# A minibinder against a helical face of a YecA family protein

The surface in question, on a YecA family protein from Pseudomonadota, was mostly helical, with nonpolar side chains set among acidic ones and a stretch of loop alongside. The binder was a 94-residue helical miniprotein.

Target sequence: MTSEQESKLAWLLAVAADSAPESVAETHAVVTGLLCGKPDQDENELATHLAALQVGDWTSERILDQLGPALKQLRNELASENMDFQLLLPTEDRPLEERTRCLAHWCSGFLTGFGAASPTIRSEEASDALRMVEQIARAATDPDSDQEAEEGAYIELVEFVRVAILMLREECRSGVTKH

Starting binder: SMREKVLDILKEILEEADEKGLSVIDIRSDFSKVIYMVYKYRKNKGDSGGSLRKYIKKFREAIELVREFLESDDEEDKEELIEEIVDIFFEDDE

A model of the two together, with the target as the first chain:
């Protein structure tokens, strides 16, 4: 485990509702979704949104004071031309069923944060990306979903989601609300 | 010229993976970068690049050819496979 991964896990464990891997993944995704939906918001605005979503039962002042560097690091990962951003999901040694469940919770958290940022989506590619992320998120809430997961299919979905949310972020950077 | 740039990048990725015994899983992120780079290039040129579903399909096809590359012992087959992988990234969709 790298020092960067340890730092990321530490702050997420501090703000997640509990330490379950699904909750940690979902919390990472809520923050990611906010940053994708309104990429230009500063750290004060981000902390205000996170407090309003009741992430970790924290006030905006506490978020800024204790989590500011972590939020800045995540923003930098999302902005990287090297695509440094990675979804926070269980490692390869965990059961595929757990990893797949966490991916669905990640997508659900992303949609929550993205929606809270009030994004403007205009391209067909961005609409398709949102629809696909929504389909993956619904798999976590469908008790009759019995499809066998394959390692290759999981990897493809993770990379799809990673590319999709970066495309969504790019769309929201170029979008301007007219007044 | 963008095709040549992508070819050079893929050669470096695949030859390093072959040399170090890396798997498709180990280099998956590098392929995502290539797909995203081509997507942005074509979008900036105004190409009708298609939906994200089409890019997922291209990603899946490329991954299968990478698996064949890593399993092959024939250098001529490997050279052909690299060209096929590059062609997937630059295919026009119907």
């Amino acid at each position: 485990m790298t020092s960067e991964q340890e730092s990321k896990l530490a702050w997420l464990l501090a703000v997640a509702a509990d330490s379950a891997p699904e909750s940690v993944a979902e919390t990472h995704a809520v923050v990611t979704g906010l940053l994708c939906g309104k990429p230009d918001q500063d750290e004060n605005e981000l902390a205000t949104h996170l407090a309003a979503l009741q992430v970790g039962d924290w006030t905006s002042e506490r978020i800024l004071d204790q989590l500011g560097p972590a939020l800045k690091q995540l923003r930098n990962e999302l902005a990287s031309e090297n695509m440094d951003f990675q979804l926070l999901l269980p490692t390869e040694d965990r059961p595929l069923e757990e990893r797949t469940r966490c991916l669905a919770h990640w997508c659900s958290g992303f949609l929550t944060g993205f929606g809270a940022a009030s994004p403007t989506i205009r391209s067909e590619e961005a609409s398709d990306a949102l629809r696909m992320v929504e389909q993956i998120a619904r798999a976590a809430t469908d008790p009759d979903s019995d499809q066998e997961a394959e390692e290759g299919a999981y990897i493809e979905l993770v990379e799809f989601v990673r590319v999709a949310i970066l495309m969504l972020r790019e769309e929201c950077r170029s979008g301007v609300t007219k007044h | 010229s963008m095709r040549e740039k992508v070819l050079d990048i893929l050669k470096e990725i695949l030859e390093e993976a072959d040399e170090k015994g890396l798997s498709v899983i180990d280099i998956r992120s590098d392929f995502s970068k290539v797909i995203y780079m081509v997507y942005k290039y074509r979008k900036n040129k105004g190409d009708s690049g298609g939906s994200l579903r089409k890019y997922i399909k291209k990603f899946r096809e490329a991954i299968e050819l990478v698996r064949e590359f890593l399993e092959s012992d024939d250098e001529e087959d490997k050279e052909e496979l690299i060209e096929e992988i590059v062609d997937i990234f630059f295919e026009d969709d119907e």

All structures here were computed, so every effect on binding is a prediction and none is a measurement. Each candidate was made from the best design so far, the template, and compared with it. The first template was the starting binder, which the modelling could not place reliably on the target.

## The binder's second and third helices

The first candidate combined Ser29 to Thr, Tyr39 to Phe and Phe59 to His, and predicted binding went down. Neither it nor the template had a dependable pose, so there were no contacts to explain the decline.

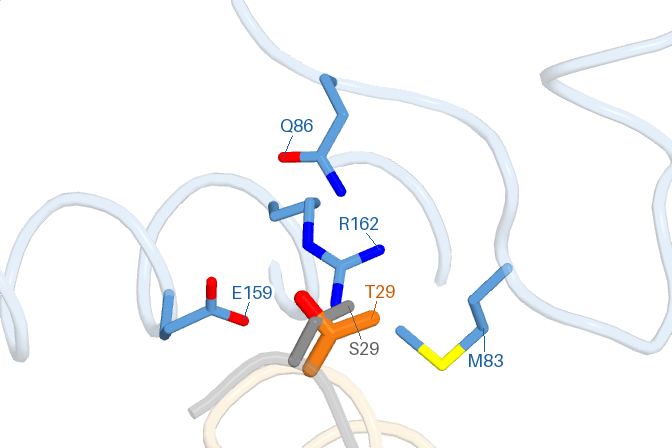
Ser29 to Thr near the target's Met83, Gln86, Glu159 and Arg162, with the old side chain gray, the new one orange and target residues blue. Each close-up shows one of several predicted models, with close polar atoms joined by dashes; the text goes by what most predictions agree on, which may be fewer bonds.

Introducing Arg28 to His, Tyr39 to Lys and Leu52 to Tyr gave a decline in predicted binding. The placement was still uncertain, and no single mutation could be blamed.

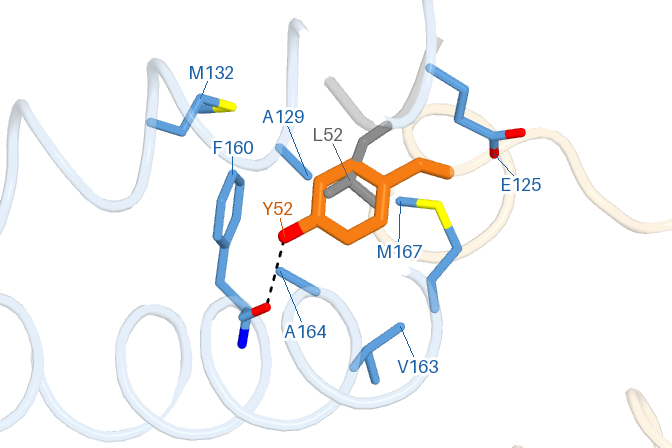
Leu52 to Tyr among the target's Ala129, Met132, Phe160, Val163, Ala164 and Met167.

Against the template, Arg60 to Gln ranked higher for predicted binding and was carried forward. A credible pose now appeared, in which Gln60, on the third helix, hydrogen bonded to the target's Glu156. An amide suits a carboxylate partner, but with no earlier pose to compare, I could not say why it did better than arginine.

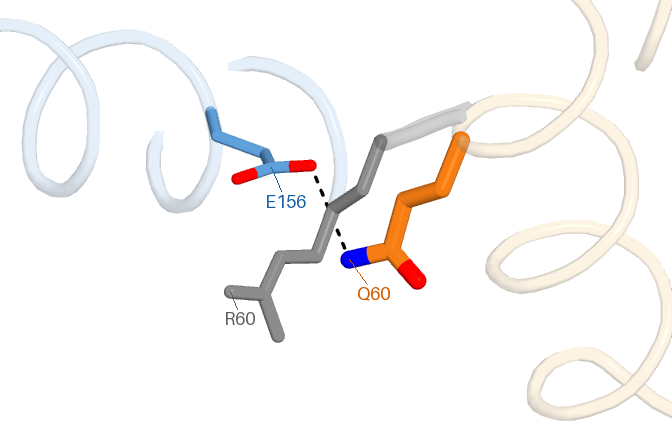
Arg60 to Gln beside the target's Glu156.

## The nonpolar patch and its borders

With Ser32 to Asn, Tyr39 to Lys and Leu52 to Phe together, predicted binding fell sharply. In the template, Ser32 had touched the target's Met83 and hydrogen bonded to Glu159, Tyr39 had lain against Met167 and Glu170, and Leu52 had sat among Ala129, Met132, Ala164 and Met167. The candidate had no reliable pose. Trading an aromatic ring for a charge beside methionine may have been costly, though the three mutations were not separated.

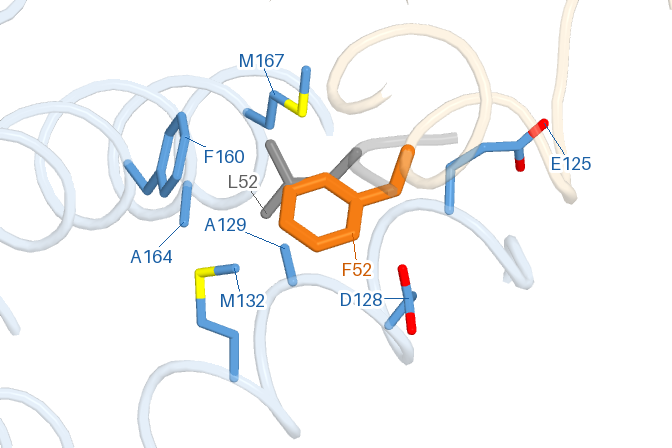
Leu52 to Phe, with the variant laid onto the earlier pose, near the target's Ala129, Met132, Phe160, Ala164 and Met167.

Ile56 to Met brought an improvement in predicted binding and joined the template. Both side chains rested on the target's Met132 and Phe160. Since the partners were the same, I could only infer that flexible, unbranched methionine fitted them more comfortably.

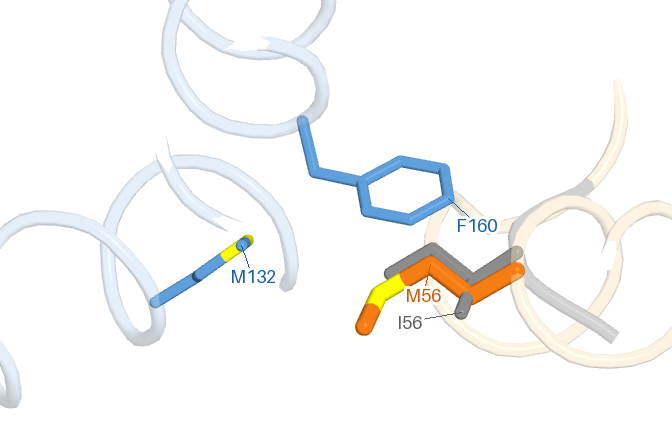
Ile56 to Met against the target's Met132 and Phe160.

The Tyr39 to Ile candidate ranked far below the template for predicted binding. Tyrosine had covered the target's Met167 from the second helix, and with isoleucine the pose was no longer trustworthy. Nonpolar character alone was evidently insufficient. The ring's reach and the hydroxyl may both have mattered, consistent with the earlier declines that included phenylalanine or lysine here.

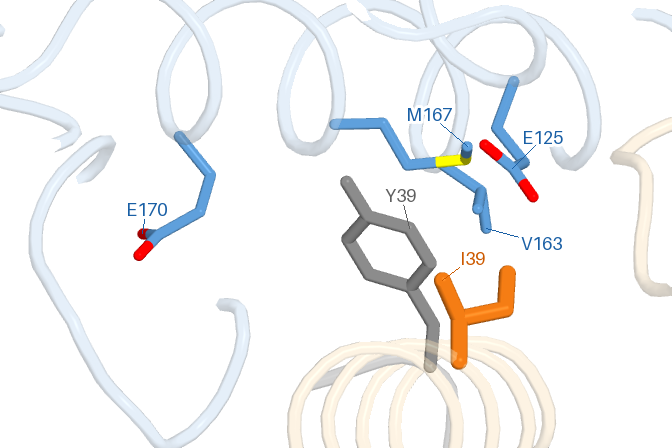
Tyr39 to Ile near the target's Glu125, Val163, Met167 and Glu170.

For Ser29 to Trp, the predicted direction was downward. Serine had only grazed the target's Glu159 and Arg162, whereas tryptophan pressed against both and hydrogen bonded to Glu159. The added contact did not pay, perhaps because a bulky ring crowded these charged groups and shielded them from water.

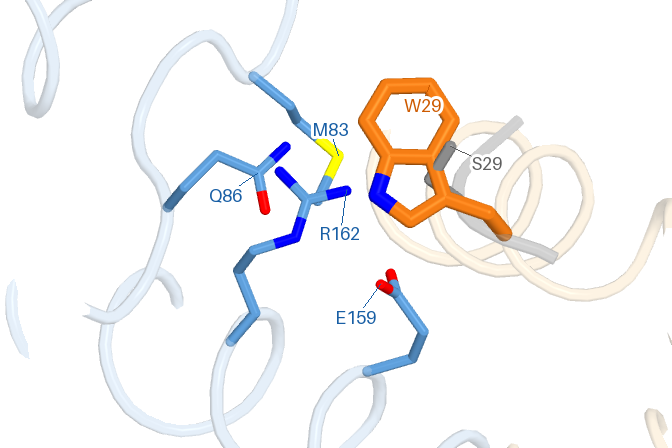
Ser29 to Trp near the target's Met83, Gln86, Glu159 and Arg162.

Putting in Ile25 to Asn improved predicted binding, and the mutation was kept. Isoleucine had scarcely reached the target's Ile155, while asparagine settled against it. A polar side chain may have suited this acidic edge, although the contact alone did not explain the gain.

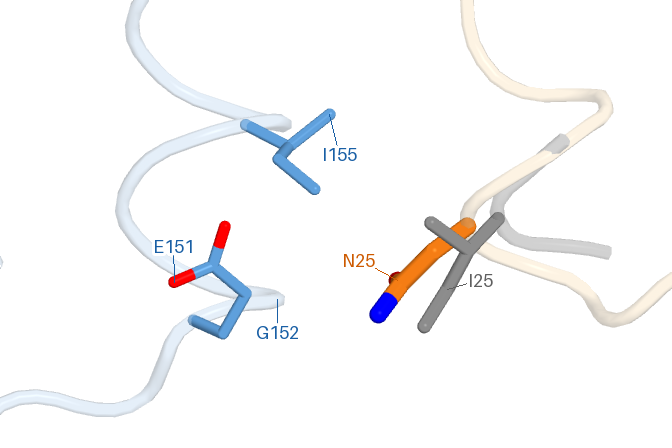
Ile25 to Asn near the target's Glu151, Gly152 and Ile155.

Leu52 to Gly placed below the template in predicted binding. Leucine had nestled among the target's Ala129, Met132, Val163, Ala164 and Met167; glycine made no lasting contact, and the binder shifted. Contacts formed elsewhere, including a hydrogen bond from Tyr39 to the target's Glu171, but the salt bridges from Arg28 to the target's Glu156 and from Lys43 to its Glu125 were lost. I took this to mean that a side chain at 52 helped anchor the pose.

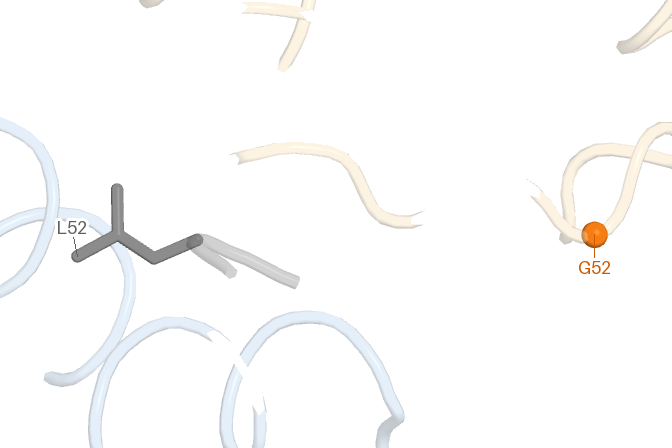
Leu52 to Gly, with the old binder laid onto the new pose and no target residue close enough to draw.

With Lys33 to Arg and Leu52 to Phe, predicted binding moved upward, and both entered the template. Position 33 went from the target's Met83 to its neighbour Asn82. Phe52 kept leucine's partners, reached the target's Phe160 and Asp128 as well, and made a backbone hydrogen bond to Asp128. Elsewhere, Gln60 came to lie against the target's Glu156 and Phe160, while Lys43 and Gly49 lost their bonds to its Glu125. Fuller coverage of the patch was a plausible cause, but Arg33 may have shared the credit. Phe52 had also been in the candidate carrying Asn32 and Lys39, so its company seemed to matter.

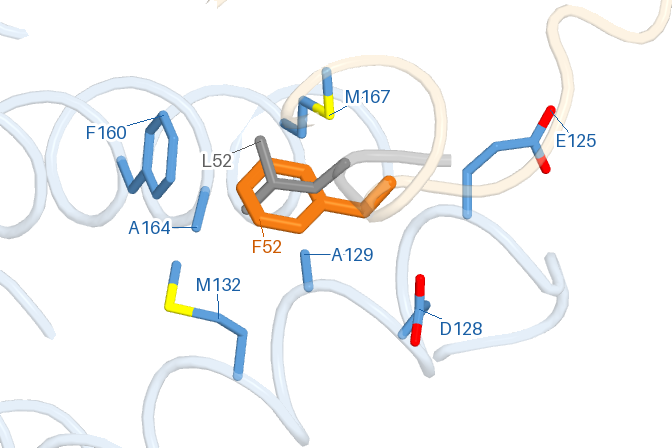
Leu52 to Phe among the target's Asp128, Ala129, Met132, Phe160, Ala164 and Met167.

## The loop side and the acidic rim

Introducing Arg28 to Ala, Ser32 to Asn and Glu94 to Asn raised predicted binding, and all three were carried forward. Ala28 gave up arginine's salt bridge to the target's Glu156 and only brushed Ile155 and Glu159. Asn32 retained serine's contacts with the target's Met83 and Glu159 and added a hydrogen bond to the Glu159 backbone. The binder's loop position 94 stayed clear of the target throughout.

Nearby, Ser29 gained hydrogen bonds to the target's Gln86 and Arg162, and Arg33 bonded to its Asn82 backbone, although Phe52's backbone bond and the contacts with the target's Glu170 disappeared. The second helix seemed better seated, but no one mutation could be credited.

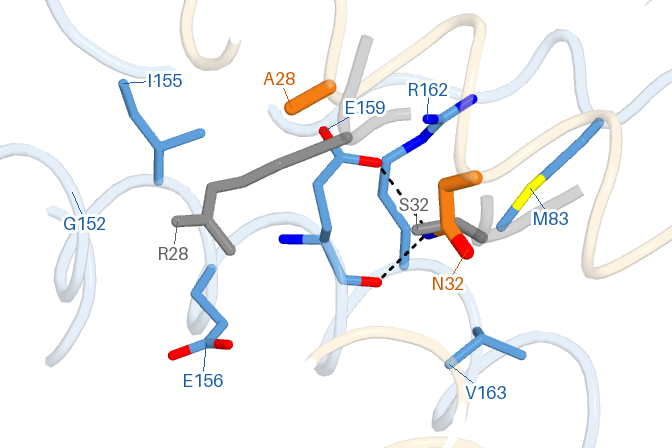
Ser32 to Asn and Arg28 to Ala near the target's Met83, Ile155, Glu156, Glu159 and Arg162.

The Met37 to Gln candidate ranked far lower than the template for predicted binding. Methionine had made no persistent target contact, and glutamine found a hydrogen bond to the target's Glu81 backbone. However, the binder's Asn32, Tyr55 and Phe59 came away from the target's Met83, Met167 and Glu156, respectively. Methionine may have supported the binder's own packing, or the new bond may have pulled it askew.

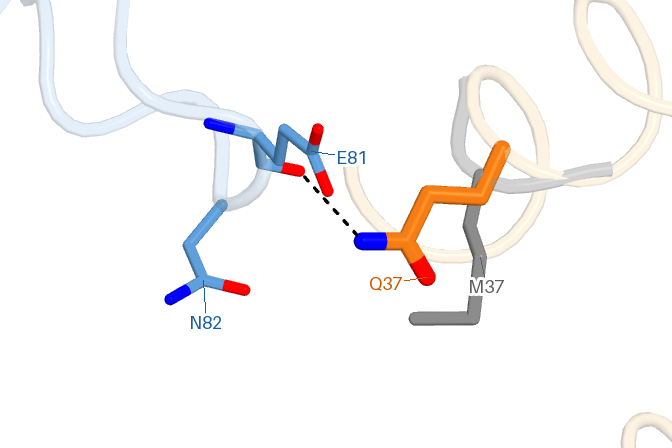
Met37 to Gln beside the target's Glu81 and Asn82.

Ile63 to Met left predicted binding about where it was, and the template stood. Neither residue engaged the target consistently, and the loss of Phe59's contact with the target's Glu156 carried no evident cost.

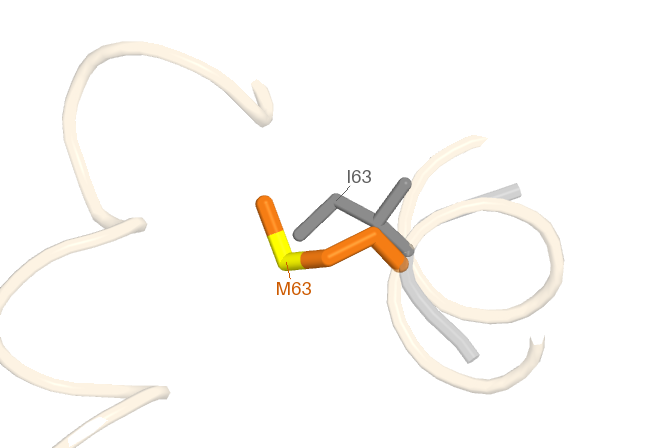
Ile63 to Met, with no target residue close enough to draw.

Gln60 to Glu produced a steep decline in predicted binding. Glutamate still touched the target's Phe160, but the hydrogen bond to Glu156 gave way to a close approach of like charges. Asn32 also lost the target's Met83, while Tyr55 gained its Phe160. Glutamine and glutamate are nearly the same shape, so repulsion was the likely cause.

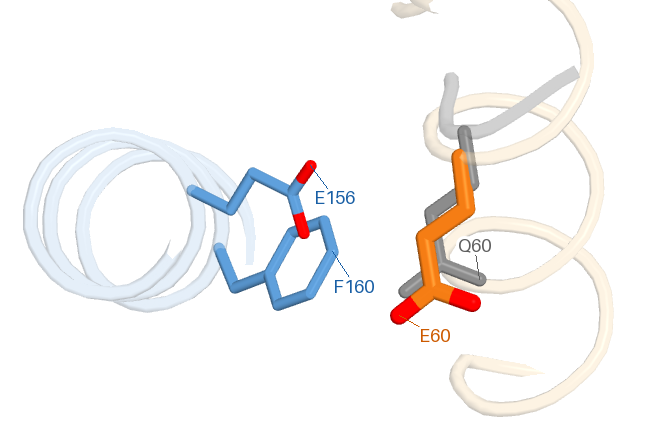
Gln60 to Glu beside the target's Glu156 and Phe160.

Set against the template, Met37 to Gln, Arg53 to Leu and Ile63 to Met together ranked lower for predicted binding. Gln37 again bonded to the target's Glu81 backbone, and Met63 skimmed Glu156, which Phe59 no longer touched. Leu53 leaned on the target's Asp128, giving up arginine's salt bridge there but also its unfavorable proximity to Arg131. The drop was smaller than with Gln37 alone, so I could not conclude that leucine was harmful.

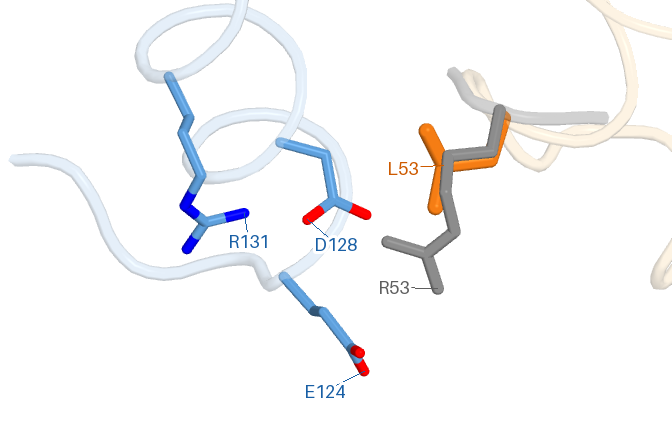
Arg53 to Leu near the target's Glu124, Asp128 and Arg131.

For the reversion Gln60 to Arg, predicted binding showed no real movement, and glutamine stayed. Arginine lay against the target's Glu156 and Phe160 and replaced the hydrogen bond with a salt bridge, while the binder's Tyr36 and Phe59 lost the target's Val163 and Glu156, respectively. Glutamine's early advantage thus seemed to depend on the surrounding sequence; here either hydrogen bond donor served.

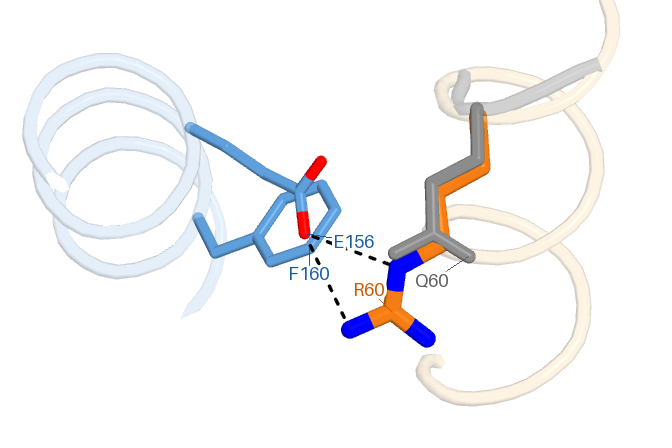
Gln60 to Arg beside the target's Glu156 and Phe160.

Bringing in Asp26 to Lys and Asn32 to Gln caused a large loss of predicted binding. Lys26 removed a like-charge pairing with the target's Glu92 but hardly reached it. Gln32 kept the bond to the target's Glu159 backbone, lost the one to its side chain, and exchanged Met83 for Val163. Arg33's bond to the target's Asn82 went too, as did packing by Tyr55 and Gln60, and the binder's Glu64 drew near the target's Glu156. The longer amide may have upset the fit, though Lys26 could not be excluded.

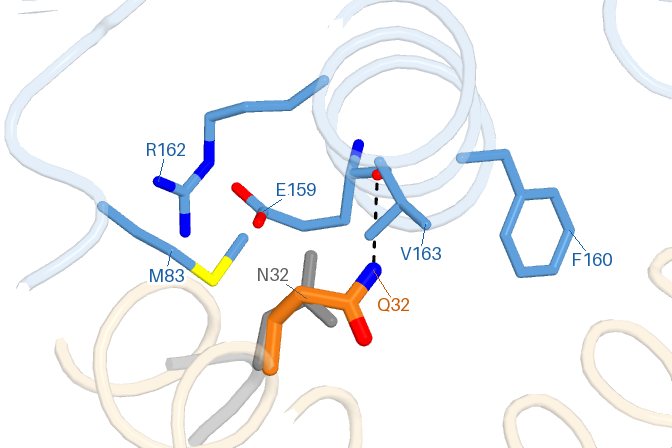
Asn32 to Gln near the target's Met83, Glu159, Phe160, Arg162 and Val163.

Ser29 to Arg ranked far beneath the template for predicted binding. Serine's hydrogen bonds to the target's Gln86 and Arg162 were replaced by packing against them and a bond to the Asp84 backbone, which put positive charge beside Arg162. Gln60 also lost its hydrogen bond to the target's Glu156. Together with the tryptophan result, this suggested a site with little room, here made worse by repulsion.

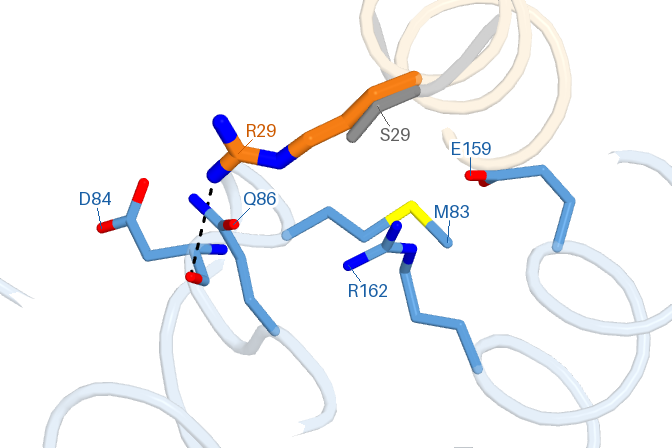
Ser29 to Arg near the target's Asp84, Gln86, Glu159 and Arg162.

## The whole interface

The best design carried Ile25 to Asn, Arg28 to Ala, Ser32 to Asn, Lys33 to Arg, Leu52 to Phe, Ile56 to Met, Arg60 to Gln and Glu94 to Asn. Its predicted binding was far better than the start's, and its interface was modelled with confidence.

Final binder: SMREKVLDILKEILEEADEKGLSVNDIASDFNRVIYMVYKYRKNKGDSGGSFRKYMKKFQEAIELVREFLESDDEEDKEELIEEIVDIFFEDDN

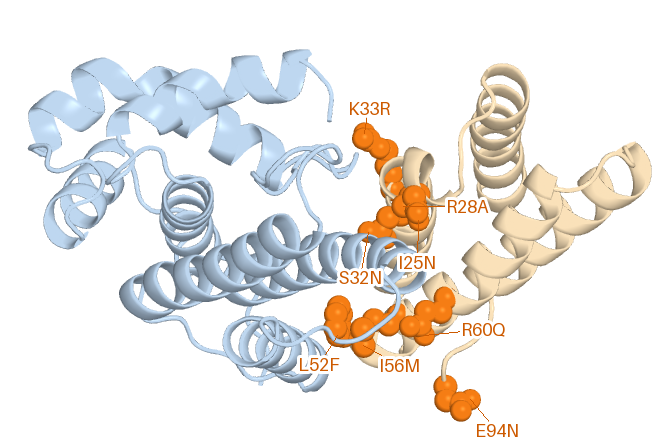
The final complex, with the target pale blue, the binder pale orange and side chains that differ from the start as orange spheres.

The predictions favored large nonpolar side chains over the target's Met132, Phe160, Val163 and Met167: phenylalanine at binder position 52, methionine at 56 and tyrosine at 39, flanked by Tyr36, Tyr55 and Phe59. In the final model, Tyr39 also hydrogen bonded to the target's Glu125, while the binder's Lys43 and Arg53 formed salt bridges with the target's Glu125 and Asp128.

Around that core, they favored polar groups of the right length: serine at 29 for the target's Gln86 and Arg162, asparagine at 32 for its Glu159, arginine at 33 for its Asn82 backbone, asparagine at 25 beside its Ile155, and glutamine or arginine at 60 for its Glu156. The choices at 32, 33 and 52 were accepted only in combinations.

They disfavored glycine at 52, replacing Tyr39, bulk or positive charge at 29, negative charge at 60 and glutamine in place of Met37. A new hydrogen bond was no guarantee of better predicted binding, especially when established contacts were lost with it.